Side-chain swaps in a nanobody against a Roadblock/LAMTOR2 domain

The starting design is a 125-residue nanobody (VHH) that sits against a Roadblock/LAMTOR2 domain-containing protein from an Acidobacteriota bacterium, using all three CDR loops. Every structure and binding outcome described here is computed, and none is measured. Residues are numbered sequentially along each chain, without an antibody numbering scheme.

Target sequence: MPFQSLLDGLIRDVPGARAALLLDATGEVALESGAREERHRLVAAYHGIALGAAQRASARHGRGAVHEILTRYERGQVLLQALKDGYYLVLLLGPGANPALGRHRLGPARVRMNQEL

Starting nanobody: QVQLQESGGGTVQPGGSLKLSCSAAPEIISSLRIMGWFRQAPGQEREFVAGIRLRLGKAYYADSVKGRFTISRDNAMNAVYLQMNSVKAEDTAVYYCAAERSSSFRDFLRDGDYWGQGTQVTVSS

Structure prediction before any mutation:
Amino acid sequence: MPFQSLLDGLIRDVPGARAALLLDATGEVALESGAREERHRLVAAYHGIALGAAQRASARHGRGAVHEILTRYERGQVLLQALKDGYYLVLLLGPGANPALGRHRLGPARVRMNQEL
Amino acid sequence: QVQLQESGGGTVQPGGSLKLSCSAAPEIISSLRIMGWFRQAPGQEREFVAGIRLRLGKAYYADSVKGRFTISRDNAMNAVYLQMNSVKAEDTAVYYCAAERSSSFRDFLRDGDYWGQGTQVTVSS
């Protein structure tokens, strides 16, 4: 299964998408599309730290697994969705992009990736 | 009890080519996520050479071998290969196959879960 094609599709099909990345549990980038700058990789890795903190907080309070983090900055947005085995997807969006459209396209990509990971 | 088995080592002249193979025992194949190669020359620390994320096909290389060596996997993901081209005297070492069960490349680099016995590669005139 061509994981690269799934990432490329997110960039093509989500208006305002700047980069899509697949990362392992330690924040190492496994695959990427559109991530031309080191800061894209750093932002994605730091969101893995945020995911870990959210997972620990949720476990402490019995809230279940964290599936998604959306961070909205003045100059952009980060949509993170957890995958199995500690992998996670990151979609970097422009400030005016609609994250609901990003979420809509991420769903099928997540299903395919979880089947193959 | 051999879980990783290397083959293909030997003597090669500078500028020549050699291909190493590593096969995984059937009972561990489904658990593996990363496989690759390390090497150790006499008096040196063991160093990373190349690795591949088995299910994604993403390959990684040490700077010293990039452009000369290629790692690949078979379609059944039970074996990896290291194609060594344009070999140099400094490539002389024992080459070890290693494998990792987690998806973490950092864990693999630190210490893989399984290690082969090693195969000698000697580059000499």
């Amino acid at each position: 299964m061509p994981f690269q094609s799934l990432l490329d599709g997110l960039i093509r099909d989500v208006p305002g998408a700047r980069a899509a990345l697949l990362l392992d549990a330690t924040g190492e980038v496994a695959l990427e599309s559109g991530a031309r700058e080191e800061r894209h990789r750093l932002v994605a890795a730091y969101h893995g730290i945020a995911l870990g903190a959210a997972q620990r907080a949720s476990a402490r309070h019995g809230r279940g697994a964290v599936h998604e983090i959306l961070t909205r900055y003045e100059r952009g947005q980060v949509l993170l969705q957890a995958l199995k085995d500690g992998y996670y997807l990151v979609l970097l969006l422009g400030p005016g992009a609609n994250p609901a459209l990003g979420r809509h396209r991420l769903g099928p990509a997540r299903v395919r990736m979880n089947q193959e990971l | 009890q051999v879980q990783l088995q290397e083959s293909g080592g030997g003597t090669v002249q500078p500028g020549g080519s050699l291909k190493l193979s590593c096969s995984a025992a059937p009972e561990i194949i489904s658990s593996l996520r990363i496989m690759g190669w390390f090497r150790q020359a006499p008096g040196q620390e063991r160093e990373f050479v190349a690795g591949i994320r088995l299910r994604l096909g993403k390959a990684y290389y040490a700077d010293s071998v990039k452009g000369r060596f290629t790692i690949s996997r078979d379609n059944a993901m039970n074996a990896v290969y290291l194609q060594m081209n344009s070999v140099k005297a400094e490539d002389t070492a024992v080459y070890y196959c290693a494998a990792e069960r987690s998806s973490s490349f950092r864990d693999f680099l630190r210490d893989g879960d399984y290690w082969g016995q090693g195969t000698q590669v000697t580059v000499s005139s």

In CDR1, R33 forms a salt bridge with target D85. In CDR2, R53 pairs with target D24 and lies against A30, while R55 rests on target L117 and hydrogen-bonds to its backbone. L56 meets a hydrophobic patch of target F3, L22 and Y87, and Y60 hydrogen-bonds to the backbone of target V29. In CDR3, S103 bonds to the backbone of target D85 and leans on Y87, the backbone of F105 bonds to target D24, and R106 lies against target T26. All swaps are made in the nanobody, each variant being built on the best design so far and compared with it.

(1) The first variant combines R55->F, S103->Y and R106->H, replacing residues that contact target L117, D85 and Y87, and T26, respectively. It is predicted to impair binding. No reliable placement on the target emerges. Phenylalanine cannot repeat arginine's side-chain hydrogen bonds and tyrosine may crowd the serine's site, but the effects cannot be separated.

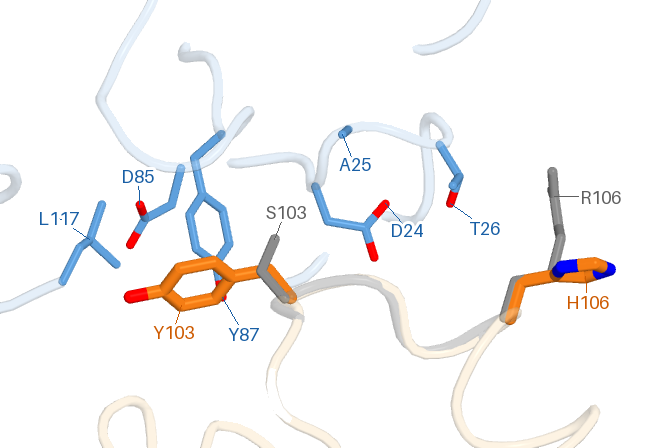
S103->Y and R106->H, overlaid on the earlier pose near target D24, T26, D85 and Y87, with old side chains gray, new ones orange and target residues blue. Throughout, dashed lines are the polar contacts of just the one model drawn; a bond that most other predictions lack is treated as absent in the text.

(2) L56->V shortens the side chain that meets target F3, L22 and Y87. The variant scores below the starting design. Its position on the target is uncertain; valine, one carbon smaller, probably reaches too little of the hydrophobic patch.

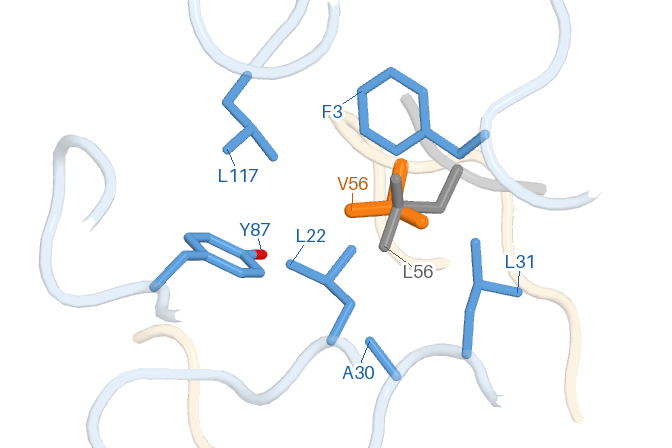
L56->V beside target F3, L22, L31 and Y87.

(3) R53->K, L56->I and R106->E alter the partner of target D24, the residue in the hydrophobic patch and the neighbor of target T26. Together they are predicted to impair binding, and the complex is poorly defined. Glutamate near acidic D24 could be unfavorable, though no swap can be singled out.

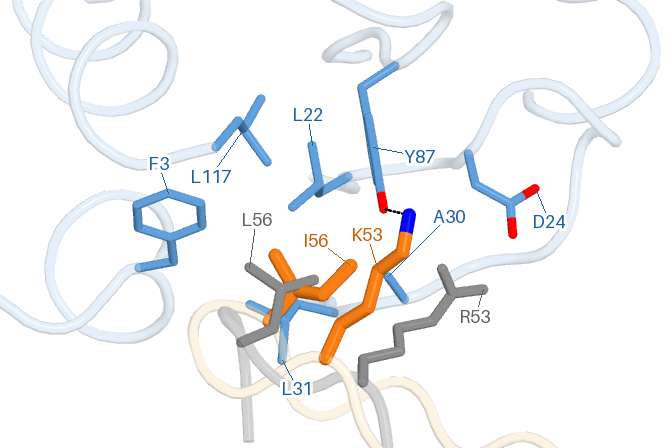
L56->I and R53->K near target F3, L22, D24 and Y87.

(4) R55->D, L56->V and Y60->F change the CDR2 residues touching target L117, the hydrophobic patch and the V29 backbone. This combination scores below the starting design, with no dependable pose. Valine was already unfavorable alone, and the other swaps remove hydrogen-bond donors, which may add to the cost.

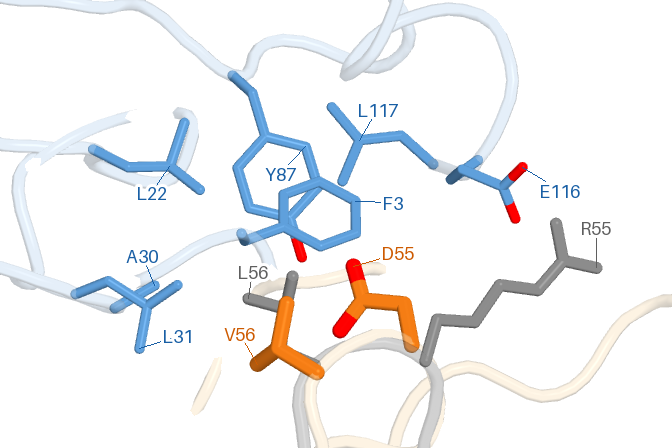
L56->V and R55->D, overlaid on the earlier pose near target F3, L22, E116 and L117.

(5) R53->K and L56->F, at the contacts with target D24 and the hydrophobic patch, are joined by S103->R beside target D85 and Y87. The set is predicted to impair binding. The binding mode is unresolved, and the added bulk at 56 or 103 is only a possible cause.

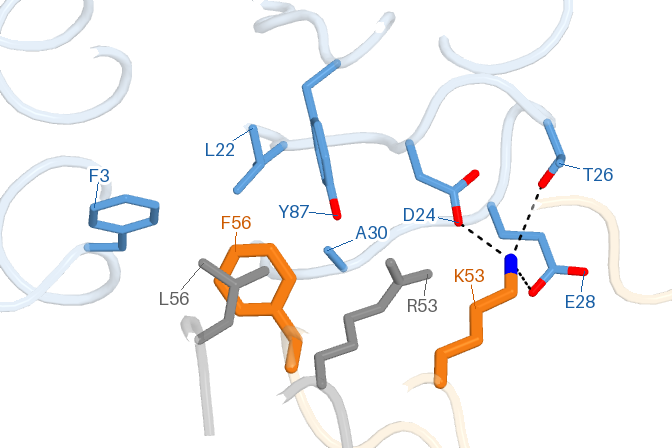
L56->F and R53->K near target F3, L22, D24 and Y87.

(6) R33->Y replaces the CDR1 arginine paired with target D85. It scores below the starting design, and the nanobody is no longer placed with confidence. Tyrosine has no positive charge, so loss of the salt bridge is the likely explanation.

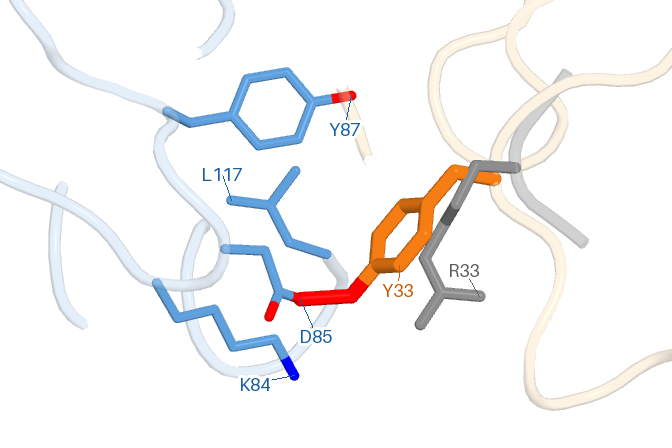
R33->Y beside target K84, D85 and Y87.

(7) L56->F, Y60->F and R106->K act on the contacts with the target's hydrophobic patch, V29 backbone and T26. The prediction is for impaired binding, without a trustworthy pose. Although each swap keeps the general character of its residue, the larger ring at 56 or the missing hydroxyl at 60 could matter.

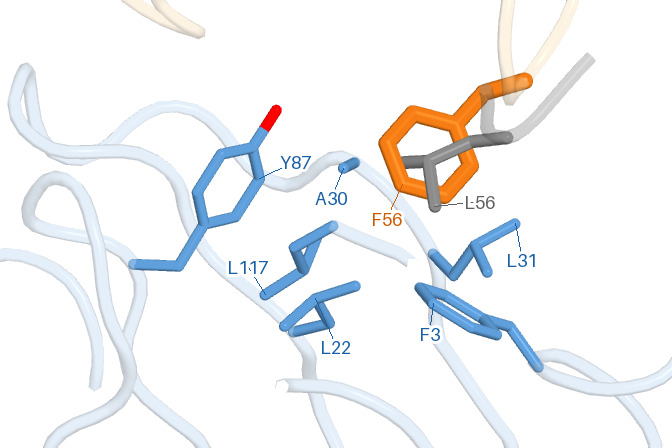
L56->F among target F3, L22, L31 and Y87.

(8) R55->G removes the side chain that rests on target L117 and bonds to its backbone. The variant scores below the starting design, which therefore remains the best so far. Its pose is uncertain, plausibly because glycine gives up the grip on the target's C-terminus and loosens CDR2.

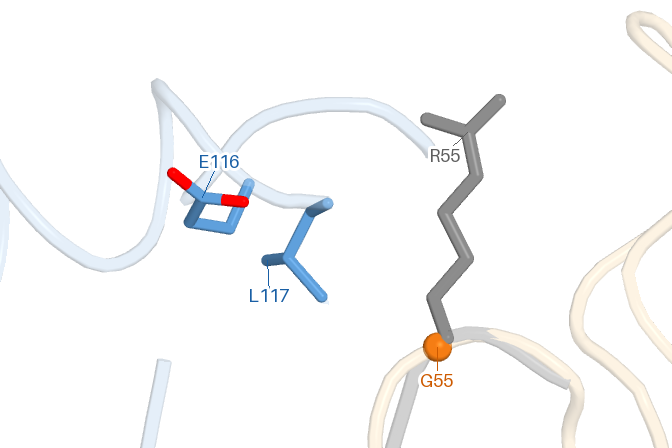
R55->G, overlaid on the earlier pose beside target E116 and L117.

(9) R53->L replaces the arginine on target D24 and A30, L56->I reshapes the residue on F3, L22 and Y87, and S104->G trims a serine that only grazes target D24 and T26. The combination is predicted to improve binding, and all three swaps are carried forward. L53 now lies against target Y87, I56 meets F3 and L31, and G104 just brushes D85. Nanobody K58 also gains contact with target A30. A better hydrophobic fit may offset the lost salt bridge, but this variant cannot apportion the credit.

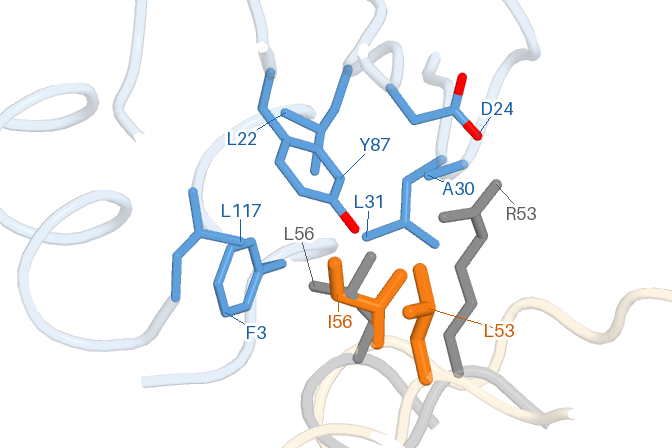
L56->I and R53->L near target F3, D24, L31 and Y87.

(10) R33->Q, I56->F and Y60->N are applied to this new design, in which R33 only skims target E116 and L117, I56 touches F3 and L31, and Y60 bonds to D24 and lies against E28. The variant scores far below the best design so far. No credible complex results. Phenylalanine may fit the patch poorly, or asparagine may be too short to replace the tyrosine.

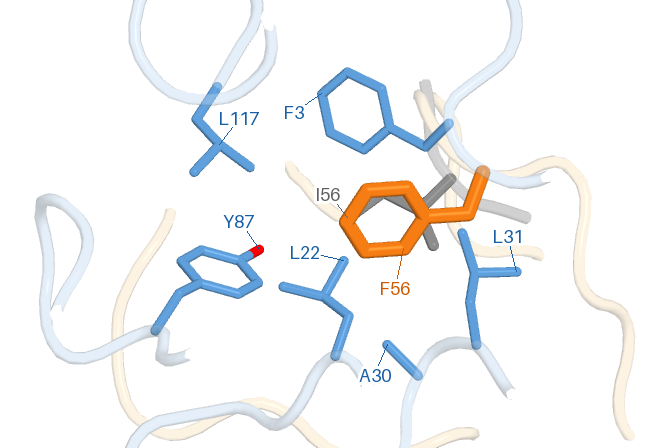
I56->F among target F3, L22, L31 and Y87.

(11) R55->D replaces an arginine that now forms a salt bridge with target E116 and bonds to its backbone. It comes with I56->F, at target F3 and L31, and G104->A, at the edge of target D85. The three are predicted to impair binding severely, leaving the pose undetermined. Aspartate would be expected to repel E116, although the other swaps confound that reading.

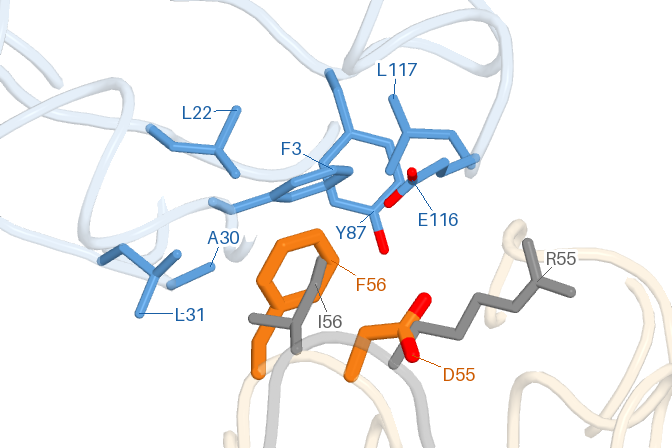
I56->F and R55->D near target F3, L31, E116 and L117.

(12) I56->L restores the original residue at the contact with target F3 and L31. It scores below the best design so far and lacks a well-defined pose. Since the two side chains are isomers, the preference probably reflects shape, with isoleucine's branch near the backbone suiting this patch or the loop that presents it.

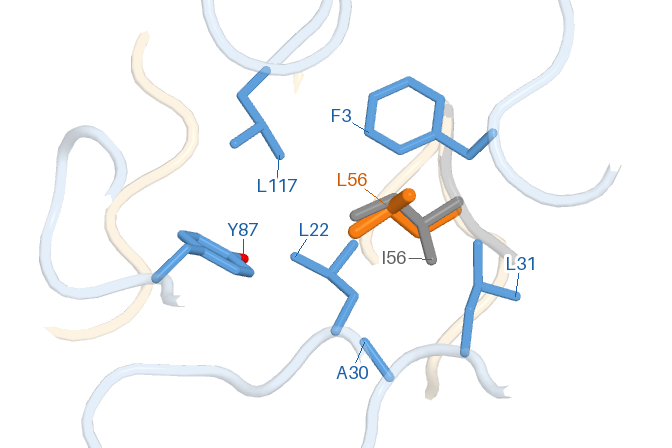
I56->L beside target F3, L22, L31 and Y87.

(13) S103->L replaces a serine that hydrogen-bonds to target D85, makes a backbone bond to Y87 and nestles against Y87 and L117. The swap is predicted to impair binding greatly. The nanobody finds no convincing position, which suggests that this site needs a small side chain, a hydroxyl, or both.

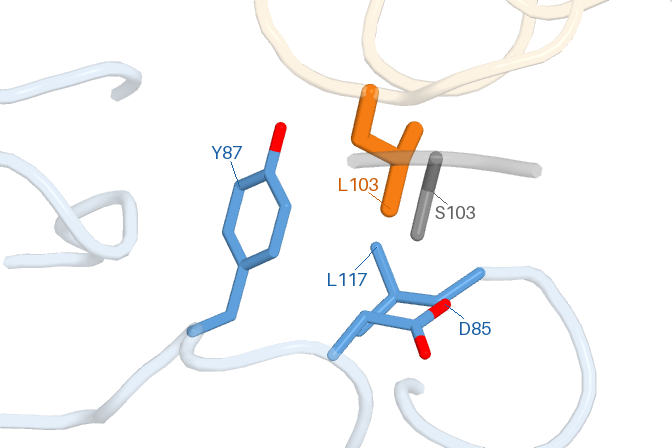
S103->L beside target D85, Y87 and L117.

(14) G104->A adds a methyl group where glycine scarcely reaches target D85. The variant scores above the best design so far and takes its place. A104 now sits against D85, while nanobody S103 loses its close contact with target Y87. The methyl may fill a small gap, and alanine may also stiffen CDR3.

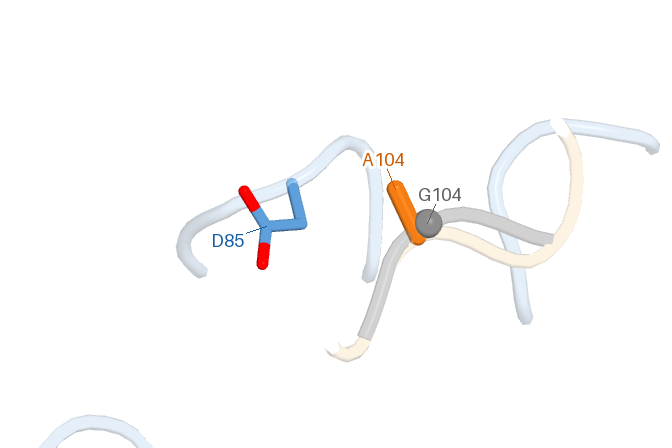
G104->A beside target D85.

(15) L53->R returns arginine to the position where leucine rests on target Y87. It is predicted to improve binding and is kept. The pose shifts, and R53 regains its salt bridge with target D24 and its contact with A30, adding a hydrogen bond to Y87. R33 pairs again with target D85, R55 leaves target E116 to rest on L117, and I56 trades target A30 for Y87. The restored charge pairs probably account for the gain, and the earlier improvement in variant 9 may have come despite L53.

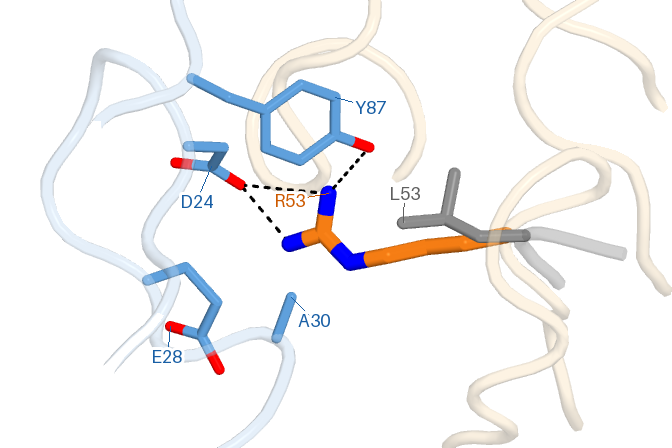
L53->R among target D24, E28, A30 and Y87.

(16) A104->E puts a longer, acidic side chain where alanine, in the shifted pose, lightly touches target D24 and T26. The variant scores far below the best design so far, and its placement is unreliable. Repulsion from D24, crowding, or both could be responsible.

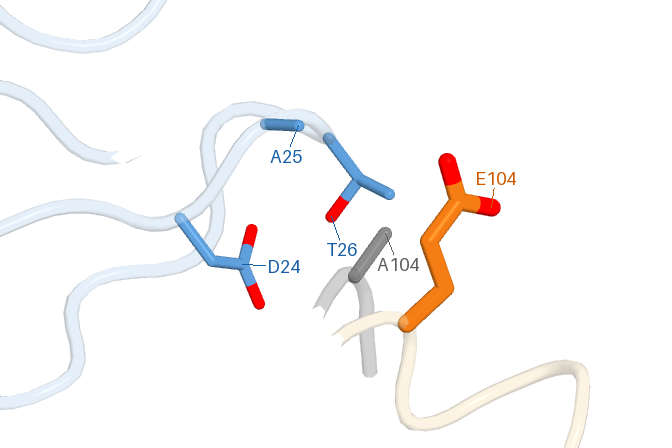
A104->E beside target D24, A25 and T26.

(17) R33->K and R53->K change the arginines paired with target D85 and D24, and R106->E changes one that now only grazes target T26. This set is predicted to impair binding sharply, with no secure pose. Lysine keeps the charge but lacks arginine's reach and spread of hydrogen-bond donors. The new acid at 106 could equally be at fault.

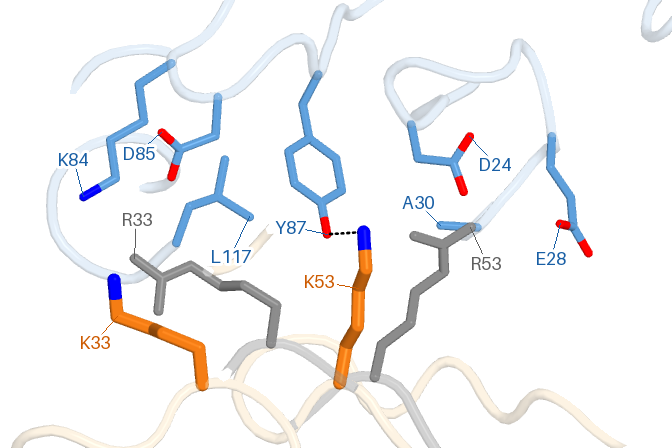
R53->K and R33->K near target D24, A30, D85 and Y87.

(18) R53->Y replaces the arginine that pairs with target D24, lies against A30 and bonds to Y87. It scores far below the best design so far. Y53 still hydrogen-bonds to D24 and contacts A30 and Y87, and I56 gains contact with target L22. Because the site stays occupied, the loss most likely comes from giving up the salt bridge and the hydrogen bond to Y87, though the contacts alone do not explain its size.

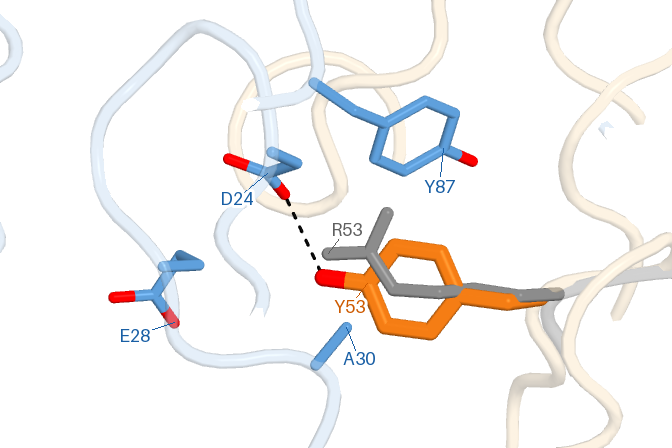
R53->Y among target D24, E28, A30 and Y87.

The best design overall is variant 15, which differs from the start only by L56->I and S104->A. It scores far above the starting design, and its interface is predicted with confidence.

Final nanobody: QVQLQESGGGTVQPGGSLKLSCSAAPEIISSLRIMGWFRQAPGQEREFVAGIRLRIGKAYYADSVKGRFTISRDNAMNAVYLQMNSVKAEDTAVYYCAAERSSAFRDFLRDGDYWGQGTQVTVSS

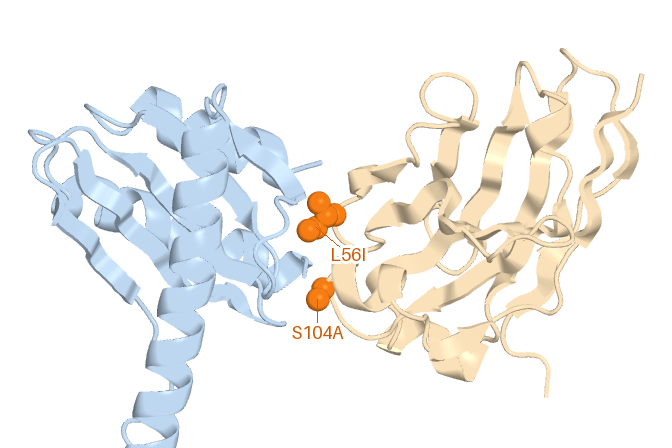
The whole final complex, with the target pale blue, the nanobody pale orange and the side chains that differ from the start as orange spheres.

The predictions favor a binder that brings positive charge to the target's exposed acids and a well-shaped aliphatic side chain to the hydrophobic patch. Arginine is preferred at 53, for target D24 and Y87, and at 33, for target D85, while arginine at 55 holds the target's C-terminal L117. At 56, isoleucine covers target F3, L31, Y87 and L117 and is preferred to leucine, which in turn is preferred to valine. CDR3 is best kept compact where it meets the target, with serine at 103 bonding to D85 and alanine at 104. Nanobody Y60 and the F105 backbone add hydrogen bonds to target V29 and D24, although neither is tested alone.

The single swaps argue against tyrosine at 33 or 53, glycine at 55, leucine at 103 and glutamate at 104. Phenylalanine at 56, lysine at 53 and acidic residues at 55 or 106 appear only in unfavorable combinations, so the predicted case against them is less certain.